Scientist: The target is a ketosteroid isomerase-like protein from Armatimonas: MKNGILVLAALAALVPSARADDAQKAIQAQYDKRSAAAAKKDVDGSVAINAPEFVAIGLKGDKRTTAQIKPQLTQVFASIKSYTITTKITKCVVKGDSATVTTQDAVVVVGKGTQESEATSEDTWIKKGGQWLRTQNKLLTSKIKSNKPGN

The starting binder is: GYLTLEISVGNEDGNLNGDVIVDVFSSEGELIDTFEIPYEEFTTDLLMDKIKNSPKIKEKLSEEEIEEVLEWVGDISALFGDKLLDMLDLII

A model of the two together, with the target as the first chain:
């Protein structure tokens, strides 16, 4: 009697947990891709992870599309020496081809001085054609630290 | 430097109607003053006015040091095209 069917059944029982872990890793890779683009001041690359229907919801509930964000990002990148963002997923709930992700962002902007920012967000994602794309960013908290340059 | 400004808004409950909170720290990390400014009213000029007129900041800094801080706040605002609040929202 061959054990091949039993092994396949055991792997199938583990698939739901492996799928959620795979989805989180794929979504983290999309954040990392955005972060690499932002470090190069690449506006198009910085928003490439957004789905066409993407909306950003600000702290007051105001909504912005990718088309509205791009000129704002262009102006910021032109005005600073460097922009660094690191995104950590703190919660990821996957339901089929949809995911809800809670993140912590750490941002460092260097211009005349160095400004450090921290934010938390709730993002939604959809998997289309084997690729995860972000459909919503909802900003929950934001803090900016700015220091008077010393003498 | 003389001061650290921490500018924040939002809360973990998802309430989006909060004030902009400006915490002012000494160079040694002591909280000197806090301003709560409605988001719709927040401007660079109002922040400068709050700093200039704070009795608690006046207790810690000379008039000359306060003027240097006000110039610096103007420089920060000019760096972002008078879009200091947009920095709070510009997380990509």
């Amino acid at each position: 009697m061959k054990n091949g069917i039993l092994v396949l059944a055991a792997l199938a029982a583990l698939v739901p947990s492996a799928r959620a872990d795979d989805a989180q890793k794929a979504i983290q890779a999309q954040y990392d891709k955005r972060s690499a683009a932002a470090a190069k001041k690449d506006v198009d690359g910085s928003v490439a992870i957004n789905a066409p229907e993407f909306v950003a919801i600000g702290l007051k509930g105001d909504k912005r599309t990718t088309a509205q964000i791009k000129p704002q990002l262009t102006q910021v990148f032109a005005s600073i020496k460097s922009y660094t963002i690191t995104t950590k997923i703190t919660k990821c709930v996957v339901k089929g081809d949809s995911a809800t992700v809670t993140t912590q962002d750490a941002v460092v902007v260097v211009g005349k001085g160095t400004q450090e920012s921290e934010a938390t967000s709730e993002d939604t994602w959809i998997k289309k054609g084997g690729q995860w794309l972000r459909t919503q960013n909802k900003l929950l908290t934001s803090k900016i630290k700015s220091n008077k340059p010393g003498n | 430097g003389y001061l650290t400004l921490e500018i924040s808004v939002g809360n973990e409950d998802g309430n989006l109607n909060g004030d902009v909170i400006v915490d002012v720290f000494s160079s040694e990390g002591e909280l000197i003053d806090t301003f709560e400014i409605p988001y719709e009213e927040f401007t660079t000029d109002l922040l400068m006015d709050k700093i200039k007129n704070s009795p608690k900041i006046k207790e810690k800094l000379s008039e000359e040091e306060i003027e240097e801080v006000l110039e610096w706040v103007g420089d920060i605002s000019a760096l972002f095209g008078d879009k200091l609040l947009d920095m709070l929202d510009l997380i990509i």

Colleague: All structures and binding effects here are computed estimates that experiments would need to confirm.

Scientist: Does mutating binder Glu6 to Trp, Phe80 to His and Ile92 to Ala undermine what the starting design does well?

Colleague: Yes, predicted binding weakens. Glu6 originally forms a salt bridge with target Lys143, Phe80 rests against target Val109 and Gln115, and Ile92 against target Arg34, Leu73 and Tyr83. Losing charge pairing and hydrophobic bulk may matter, but this candidate has no reliable pose to inspect.

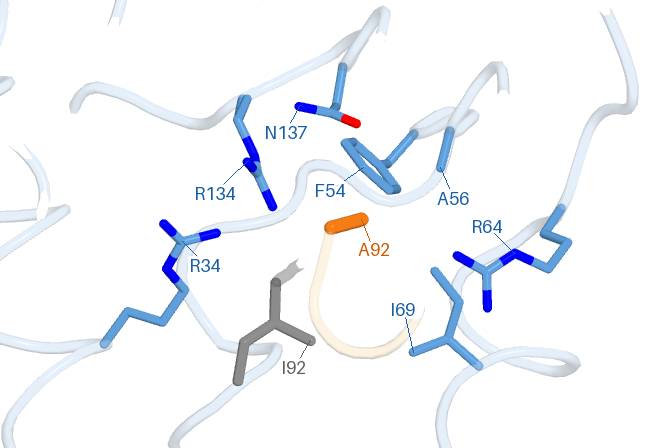
Binder Ile92 to Ala near target Arg34 and Arg134, with the old side chain gray, the new orange and target residues blue. The close-ups each come from a single predicted structure, whose polar contacts are dashed; the text follows the consensus of the predictions, so the two can differ.

Scientist: Do Leu5 to Arg, Phe80 to Tyr and Lys83 to Asp strengthen the binder's hold?

Colleague: No, predicted binding gets far weaker. Beforehand, Leu5 pairs backbones with target Ser146, while Lys83 has no lasting contact. A hydroxyl at position 80 might suit target Val109 poorly, though the new placement is uncertain.

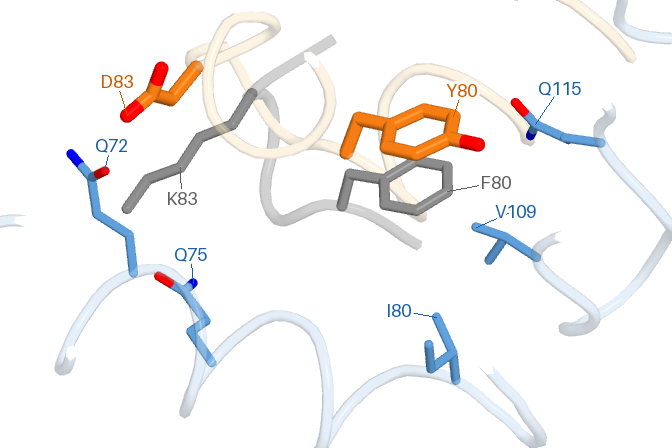
Phe80 to Tyr and Lys83 to Asp, overlaid on the earlier pose, with target Gln75, Val109 and Gln115.

Scientist: Say whether Ile7 to Val, Val9 to Pro and Leu90 to Ile hurt or help.

Colleague: They hurt predicted binding. Ile7 and Val9 pair backbones with target Ile144 and Ser142, and Leu90 touches target Val76. Proline lacks an amide hydrogen and could disrupt strand pairing, but no dependable structure confirms that.

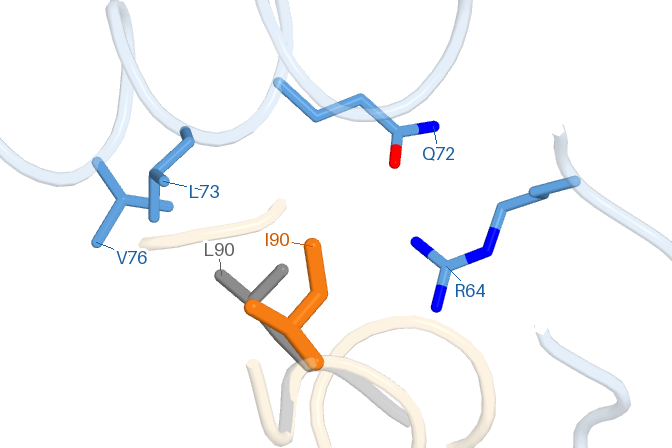
Leu90 to Ile with target Gln72, Leu73 and Val76.

Scientist: How do you rate Leu16 to Asp, Trp72 to Val, Met87 to Leu and Ile92 to Ser?

Colleague: They hurt greatly in the prediction. Leu16 originally meets target Leu59 and Lys60, Trp72 covers target Ser146 through Pro149, and Met87 meets target Ile144. Together the mutations remove much nonpolar surface, a plausible cost, although the resulting contacts are unresolved.

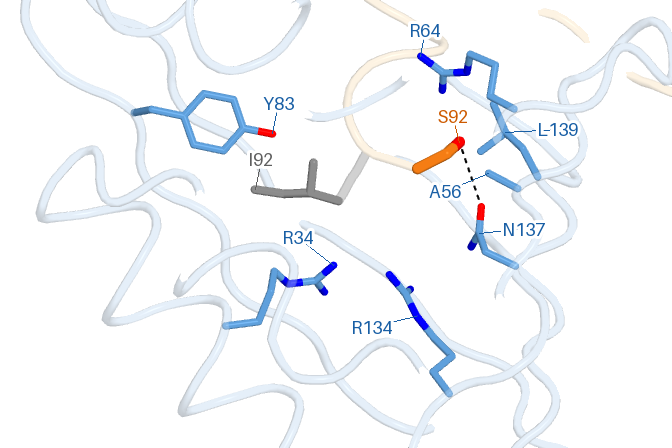
Ile92 to Ser with target Arg34, Tyr83 and Arg134.

Scientist: Is binding diminished with Val73 to Leu, Ile76 to Met and Leu90 to Phe?

Colleague: No, it is predicted to stay about level. Position 73 still makes no stable contact, Met76 settles against target Gln115, and Phe90 trades target Val76 for Gln72 and Leu73. The starting design remains the template, the design that receives further mutations.

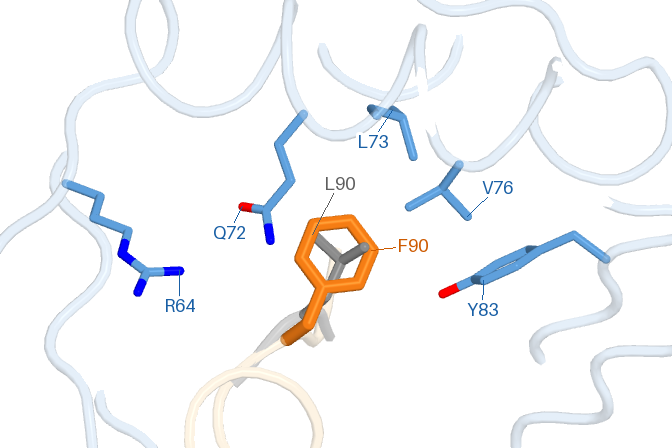
Leu90 to Phe with target Gln72, Leu73 and Val76.

Scientist: What's the verdict on Tyr2 to His and Tyr39 to Leu?

Colleague: Favourable: predicted binding improves, and this becomes the template. His2 only grazes target Lys148, where tyrosine packs. Leu39 keeps target Lys60 and adds Leu59. That hydrophobic pairing may help, but neither mutation is isolated.

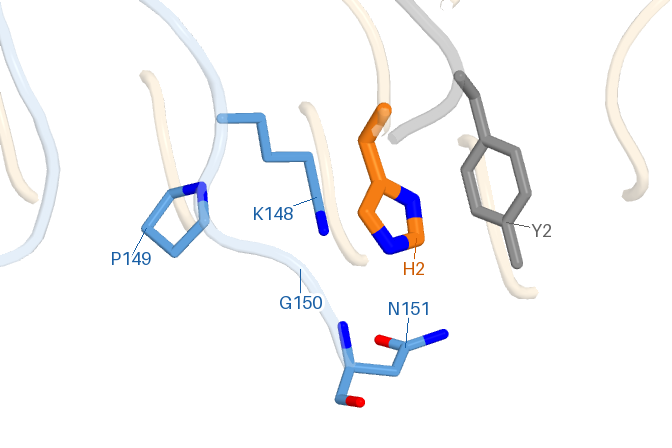
Tyr2 to His with target Lys148 through Asn151.

Scientist: Do His2 to Phe, Glu40 to Val, Leu79 to His and Leu90 to Val undermine that template?

Colleague: Yes, severely, by prediction. The first three positions have only glancing contacts, whereas Leu90 lies against target Val76 and Tyr83. Shorter valine might not reach them, but without a trustworthy pose the cause stays open.

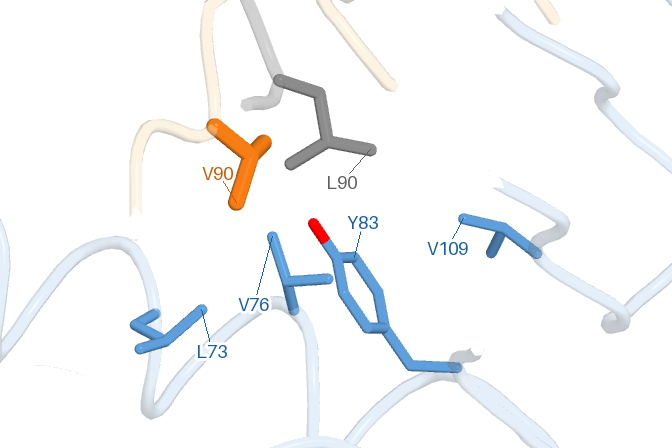
Leu90 to Val with target Val76 and Tyr83.

Scientist: Do Ser8 to Asp, Gly10 to Ser, Ile76 to Met and Leu85 to Gly strengthen the hold?

Colleague: Yes, modelled binding strengthens, and all four enter the template. Ser10 now packs against target Thr141, and the longer, flexible Met76 against target Gln115 and Ser146. Such gains apparently outweigh the losses: Asp8 only brushes target Lys143, binder Glu6 loses its salt bridge, and Gly85 gives up target Lys60.

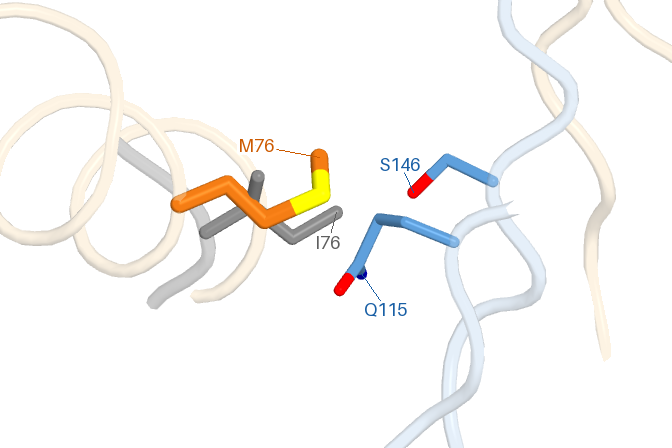
Ile76 to Met with target Gln115 and Ser146.

Scientist: Do Glu68 to Asp and Leu90 to Phe hurt or help?

Colleague: They hurt computed binding. Position 68 stays peripheral. In this template, Leu90 nestles among target Val107, Ser117 and Ile144, with a backbone hydrogen bond to target Tyr83. Phe90 keeps none of these, so a ring tolerated earlier may fit this setting poorly.

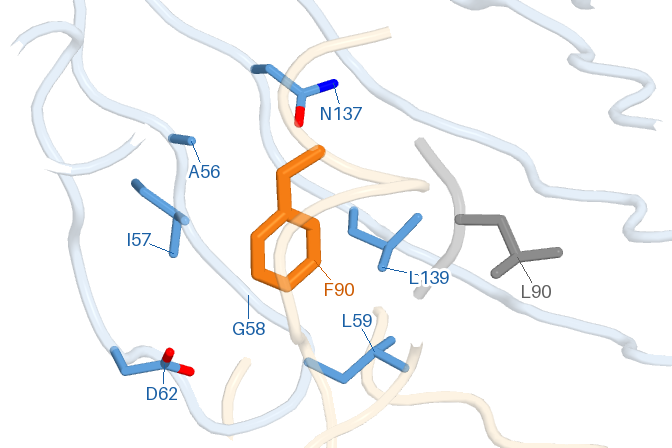
Leu90 to Phe, with the old binder overlaid on the new pose, and target Leu59, Asn137 and Leu139.

Scientist: Rate Glu12 to Phe, Leu84 to Met and Ile91 to Leu: helpful, harmful or neutral?

Colleague: Harmful, the prediction says. Phe12 retains target Leu140 and Thr141, but Met84 loses target Val76, and Leu91 moves from target Asp105 and Ala119 to Gln72 and Leu73. Shape seems to matter in this tail even when hydrophobicity is preserved.

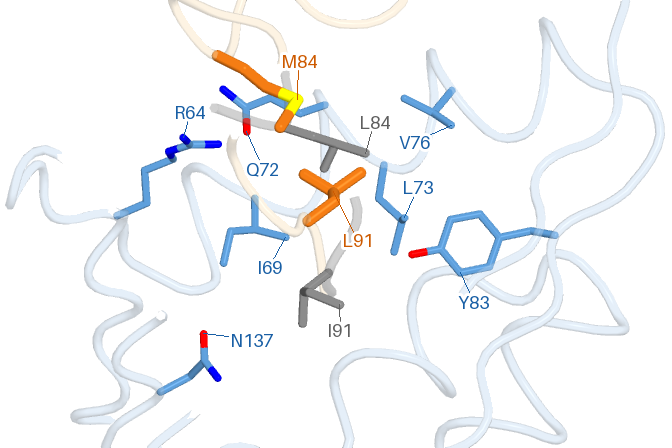
Ile91 to Leu and Leu84 to Met with target Gln72, Leu73 and Val76.

Scientist: Is binding diminished with Leu5 to Lys and Leu90 to Lys?

Colleague: Yes, predicted binding falls sharply. Lys5 puts positive charge along a lysine-rich target strand, and Lys90 puts it where leucine meets nonpolar target Val107 and Ile144. Repulsion and charge burial are possible causes, though the candidate cannot be placed reliably.

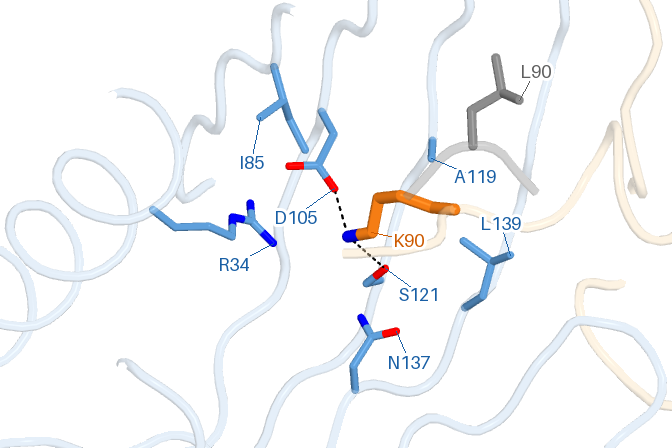
Leu90 to Lys with target Asp105, Ala119 and Leu139.

Scientist: What's the verdict on His2 to Glu, Leu3 to Asn and Thr4 to Leu?

Colleague: Very favourable: predicted binding improves greatly, giving a new template. Position 2 trades packing at target Asn147 for a backbone bond with target Gly150. Asn3 swaps a backbone bond with target Lys148 for a hydrogen bond to Asn147. Leu4 leaves target Lys145 and Asn147 to pair with and pack against Lys148.

The strand pairing slides by two residues, so binder Leu5 now bonds to target Lys148 instead of Ser146. This new register may explain the gain, which belongs to the mutations jointly.

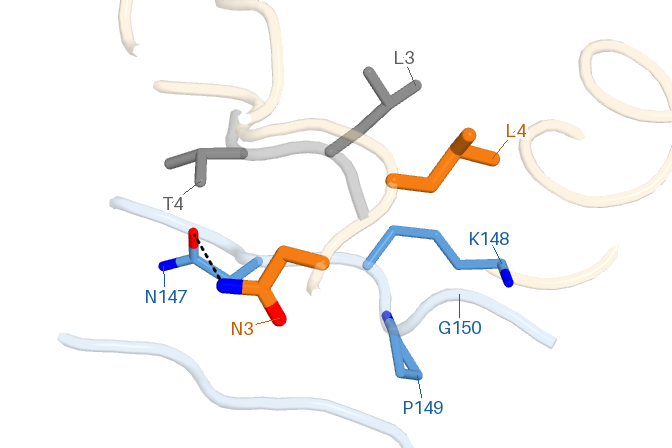
Thr4 to Leu and Leu3 to Asn, with the old binder overlaid on the new pose, and target Asn147 through Gly150.

Scientist: Do Leu4 to Phe, Glu68 to Pro and Phe80 to Tyr undermine that arrangement?

Colleague: Yes, expected binding is far weaker. The strand slips back, with Phe4 against target Lys145 instead of Lys148. Pro68 loses the hydrogen bond to target Asn151 and may strain its own helix, while Tyr80 keeps target Val76 but loses Val109.

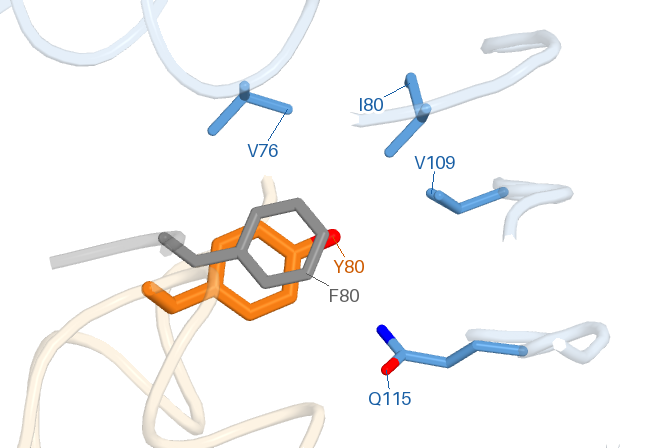
Phe80 to Tyr with target Val76 and Val109.

Scientist: Do Leu4 to Val, Glu12 to His, Thr43 to Trp and Ile92 to Leu tighten the hold?

Colleague: No, predicted binding gets much weaker. In the template, Leu4 engages target Lys148, Glu12 meets target Lys143, Thr43 skims target Lys60, and Ile92 fits against target Arg34 and Tyr83. Altered shapes or lost charge could be responsible, but no credible pose distinguishes them.

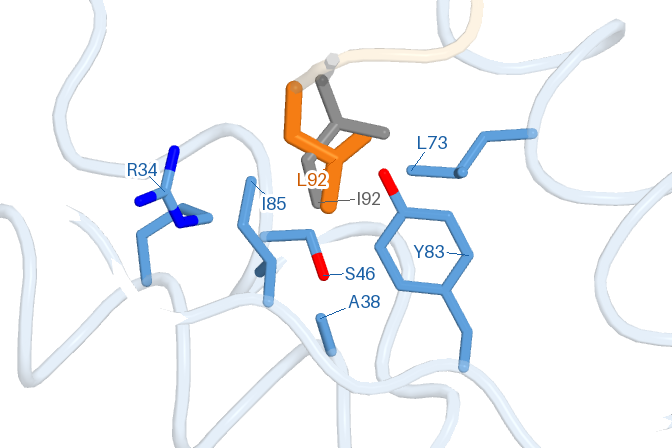
Ile92 to Leu with target Arg34, Leu73 and Tyr83.

Scientist: Say whether Val9 to Asn and Ile91 to Tyr hurt or help.

Colleague: They hurt modelled binding badly. Tyr91 gains packing and hydrogen bonds to target Ser117 and Ser142, yet Asn9 pairs with target Ser142 instead of Ile144, restoring the old register. Asparagine favors strands less than valine does, so a local gain may come at the whole strand's expense.

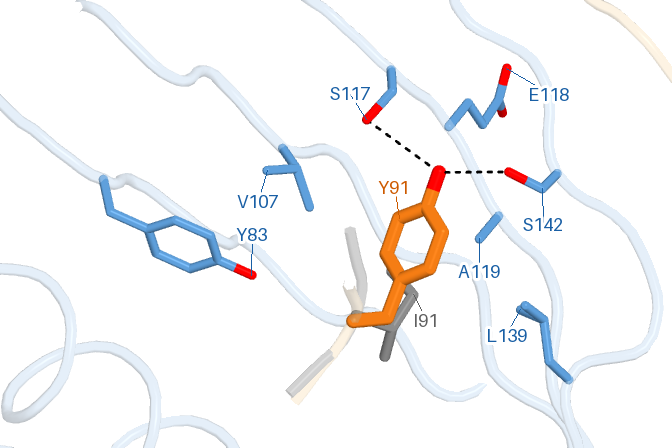
Ile91 to Tyr with target Ser117, Ala119 and Ser142.

Scientist: How do Leu4 to Gln, Asp13 to Glu and Leu88 to Lys rate?

Colleague: They are predicted to hurt substantially. Asp13 hardly reaches the target, but Leu4 lies along target Lys148 and Leu88 against target Leu59. Polar replacements plausibly spoil that packing, though their positions are uncertain.

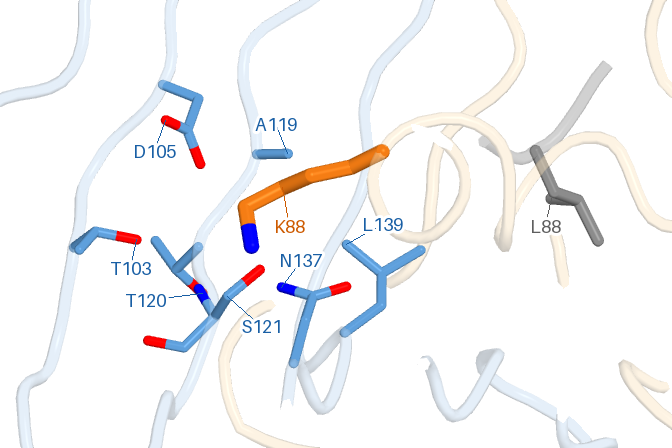
Leu88 to Lys, overlaid on the earlier pose, with target Asp105, Ala119 and Leu139.

Scientist: Is binding diminished with Gly1 to Ser, Asn3 to Glu and Glu12 to Pro?

Colleague: Yes, computed binding drops steeply. Position 1 remains marginal, Glu3 loses the hydrogen bond to target Asn147, and Pro12 loses target Lys143. The strand slides back, suggesting those contacts help hold its register.

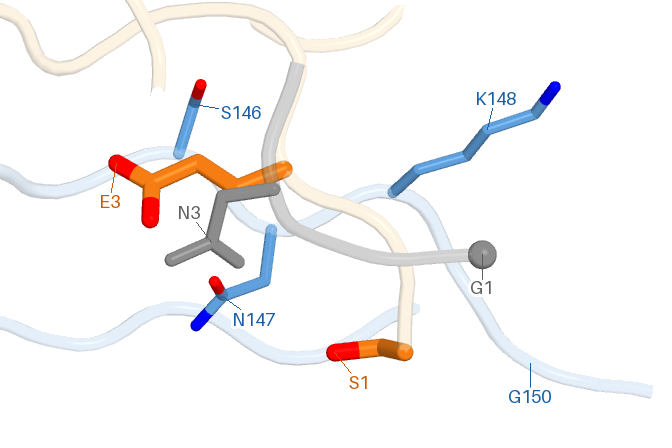
Asn3 to Glu and Gly1 to Ser, with the old binder overlaid on the new pose, and target Asn147 and Lys148.

Scientist: What's the verdict on Gly1 to Ser, Asn3 to Leu, Val9 to Thr and Val69 to Leu?

Colleague: Unfavourable, with weaker predicted binding. Positions 1 and 69 make little contact either way. Leu3's side chain cannot hydrogen-bond to target Asn147, and Thr9 pairs with target Ser142 instead of Ile144, again marking the old register.

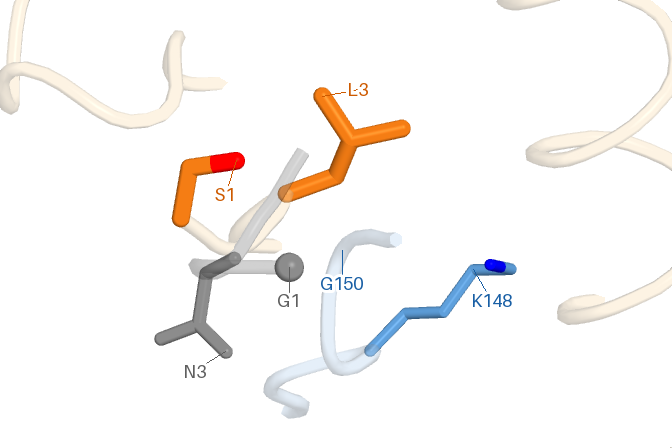
Asn3 to Leu and Gly1 to Ser, with the old binder overlaid on the new pose, and target Lys148 and Gly150.

Scientist: Which design comes out best overall?

Colleague: The template carrying Glu2, Asn3, Leu4, Asp8, Ser10, Leu39, Met76 and Gly85, predicted to bind far better than the start: GENLLEIDVSNEDGNLNGDVIVDVFSSEGELIDTFEIPLEEFTTDLLMDKIKNSPKIKEKLSEEEIEEVLEWVGDMSALFGDKLGDMLDLII

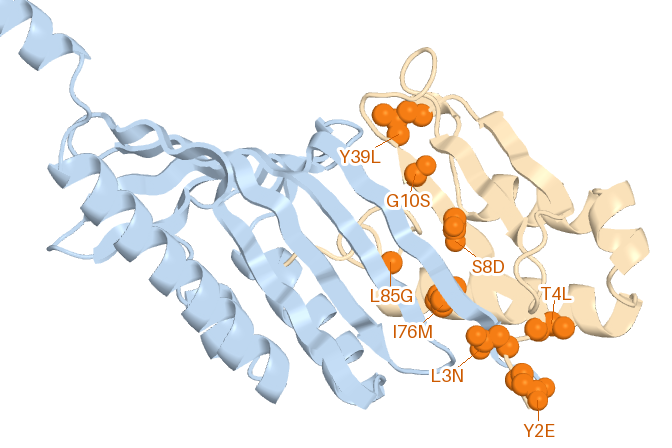
The final complex, with the target pale blue, the binder pale orange and side chains differing from the start as orange spheres.

Scientist: What does this target want from a binder?

Colleague: The predictions favor a strand running along target Ser142 through Gly150, with binder Leu5, Ile7, Val9 and Asn11 pairing backbones with target Lys148, Ser146, Ile144 and Ser142, respectively. Glu2, hydrogen-bonding Asn3 and aliphatic Leu4 accompany that register.

On the binder's helix, they favor aromatic Trp72 over the target strand, acidic Asp75 beside target Lys112, flexible Met76 against target Gln115, and nonpolar Phe80 against target Val76 and Val109. Binder Leu39 and Leu88 cover target Leu59, and the tail does best with aliphatic Leu90, Ile91 and Ile92, the last bonding through its backbone to target Arg34 and Arg134.

They disfavor proline in the strand or helix, charges replacing packed leucines, and combinations that pull the register back. Since every candidate combines mutations, these preferences at individual positions remain inferences.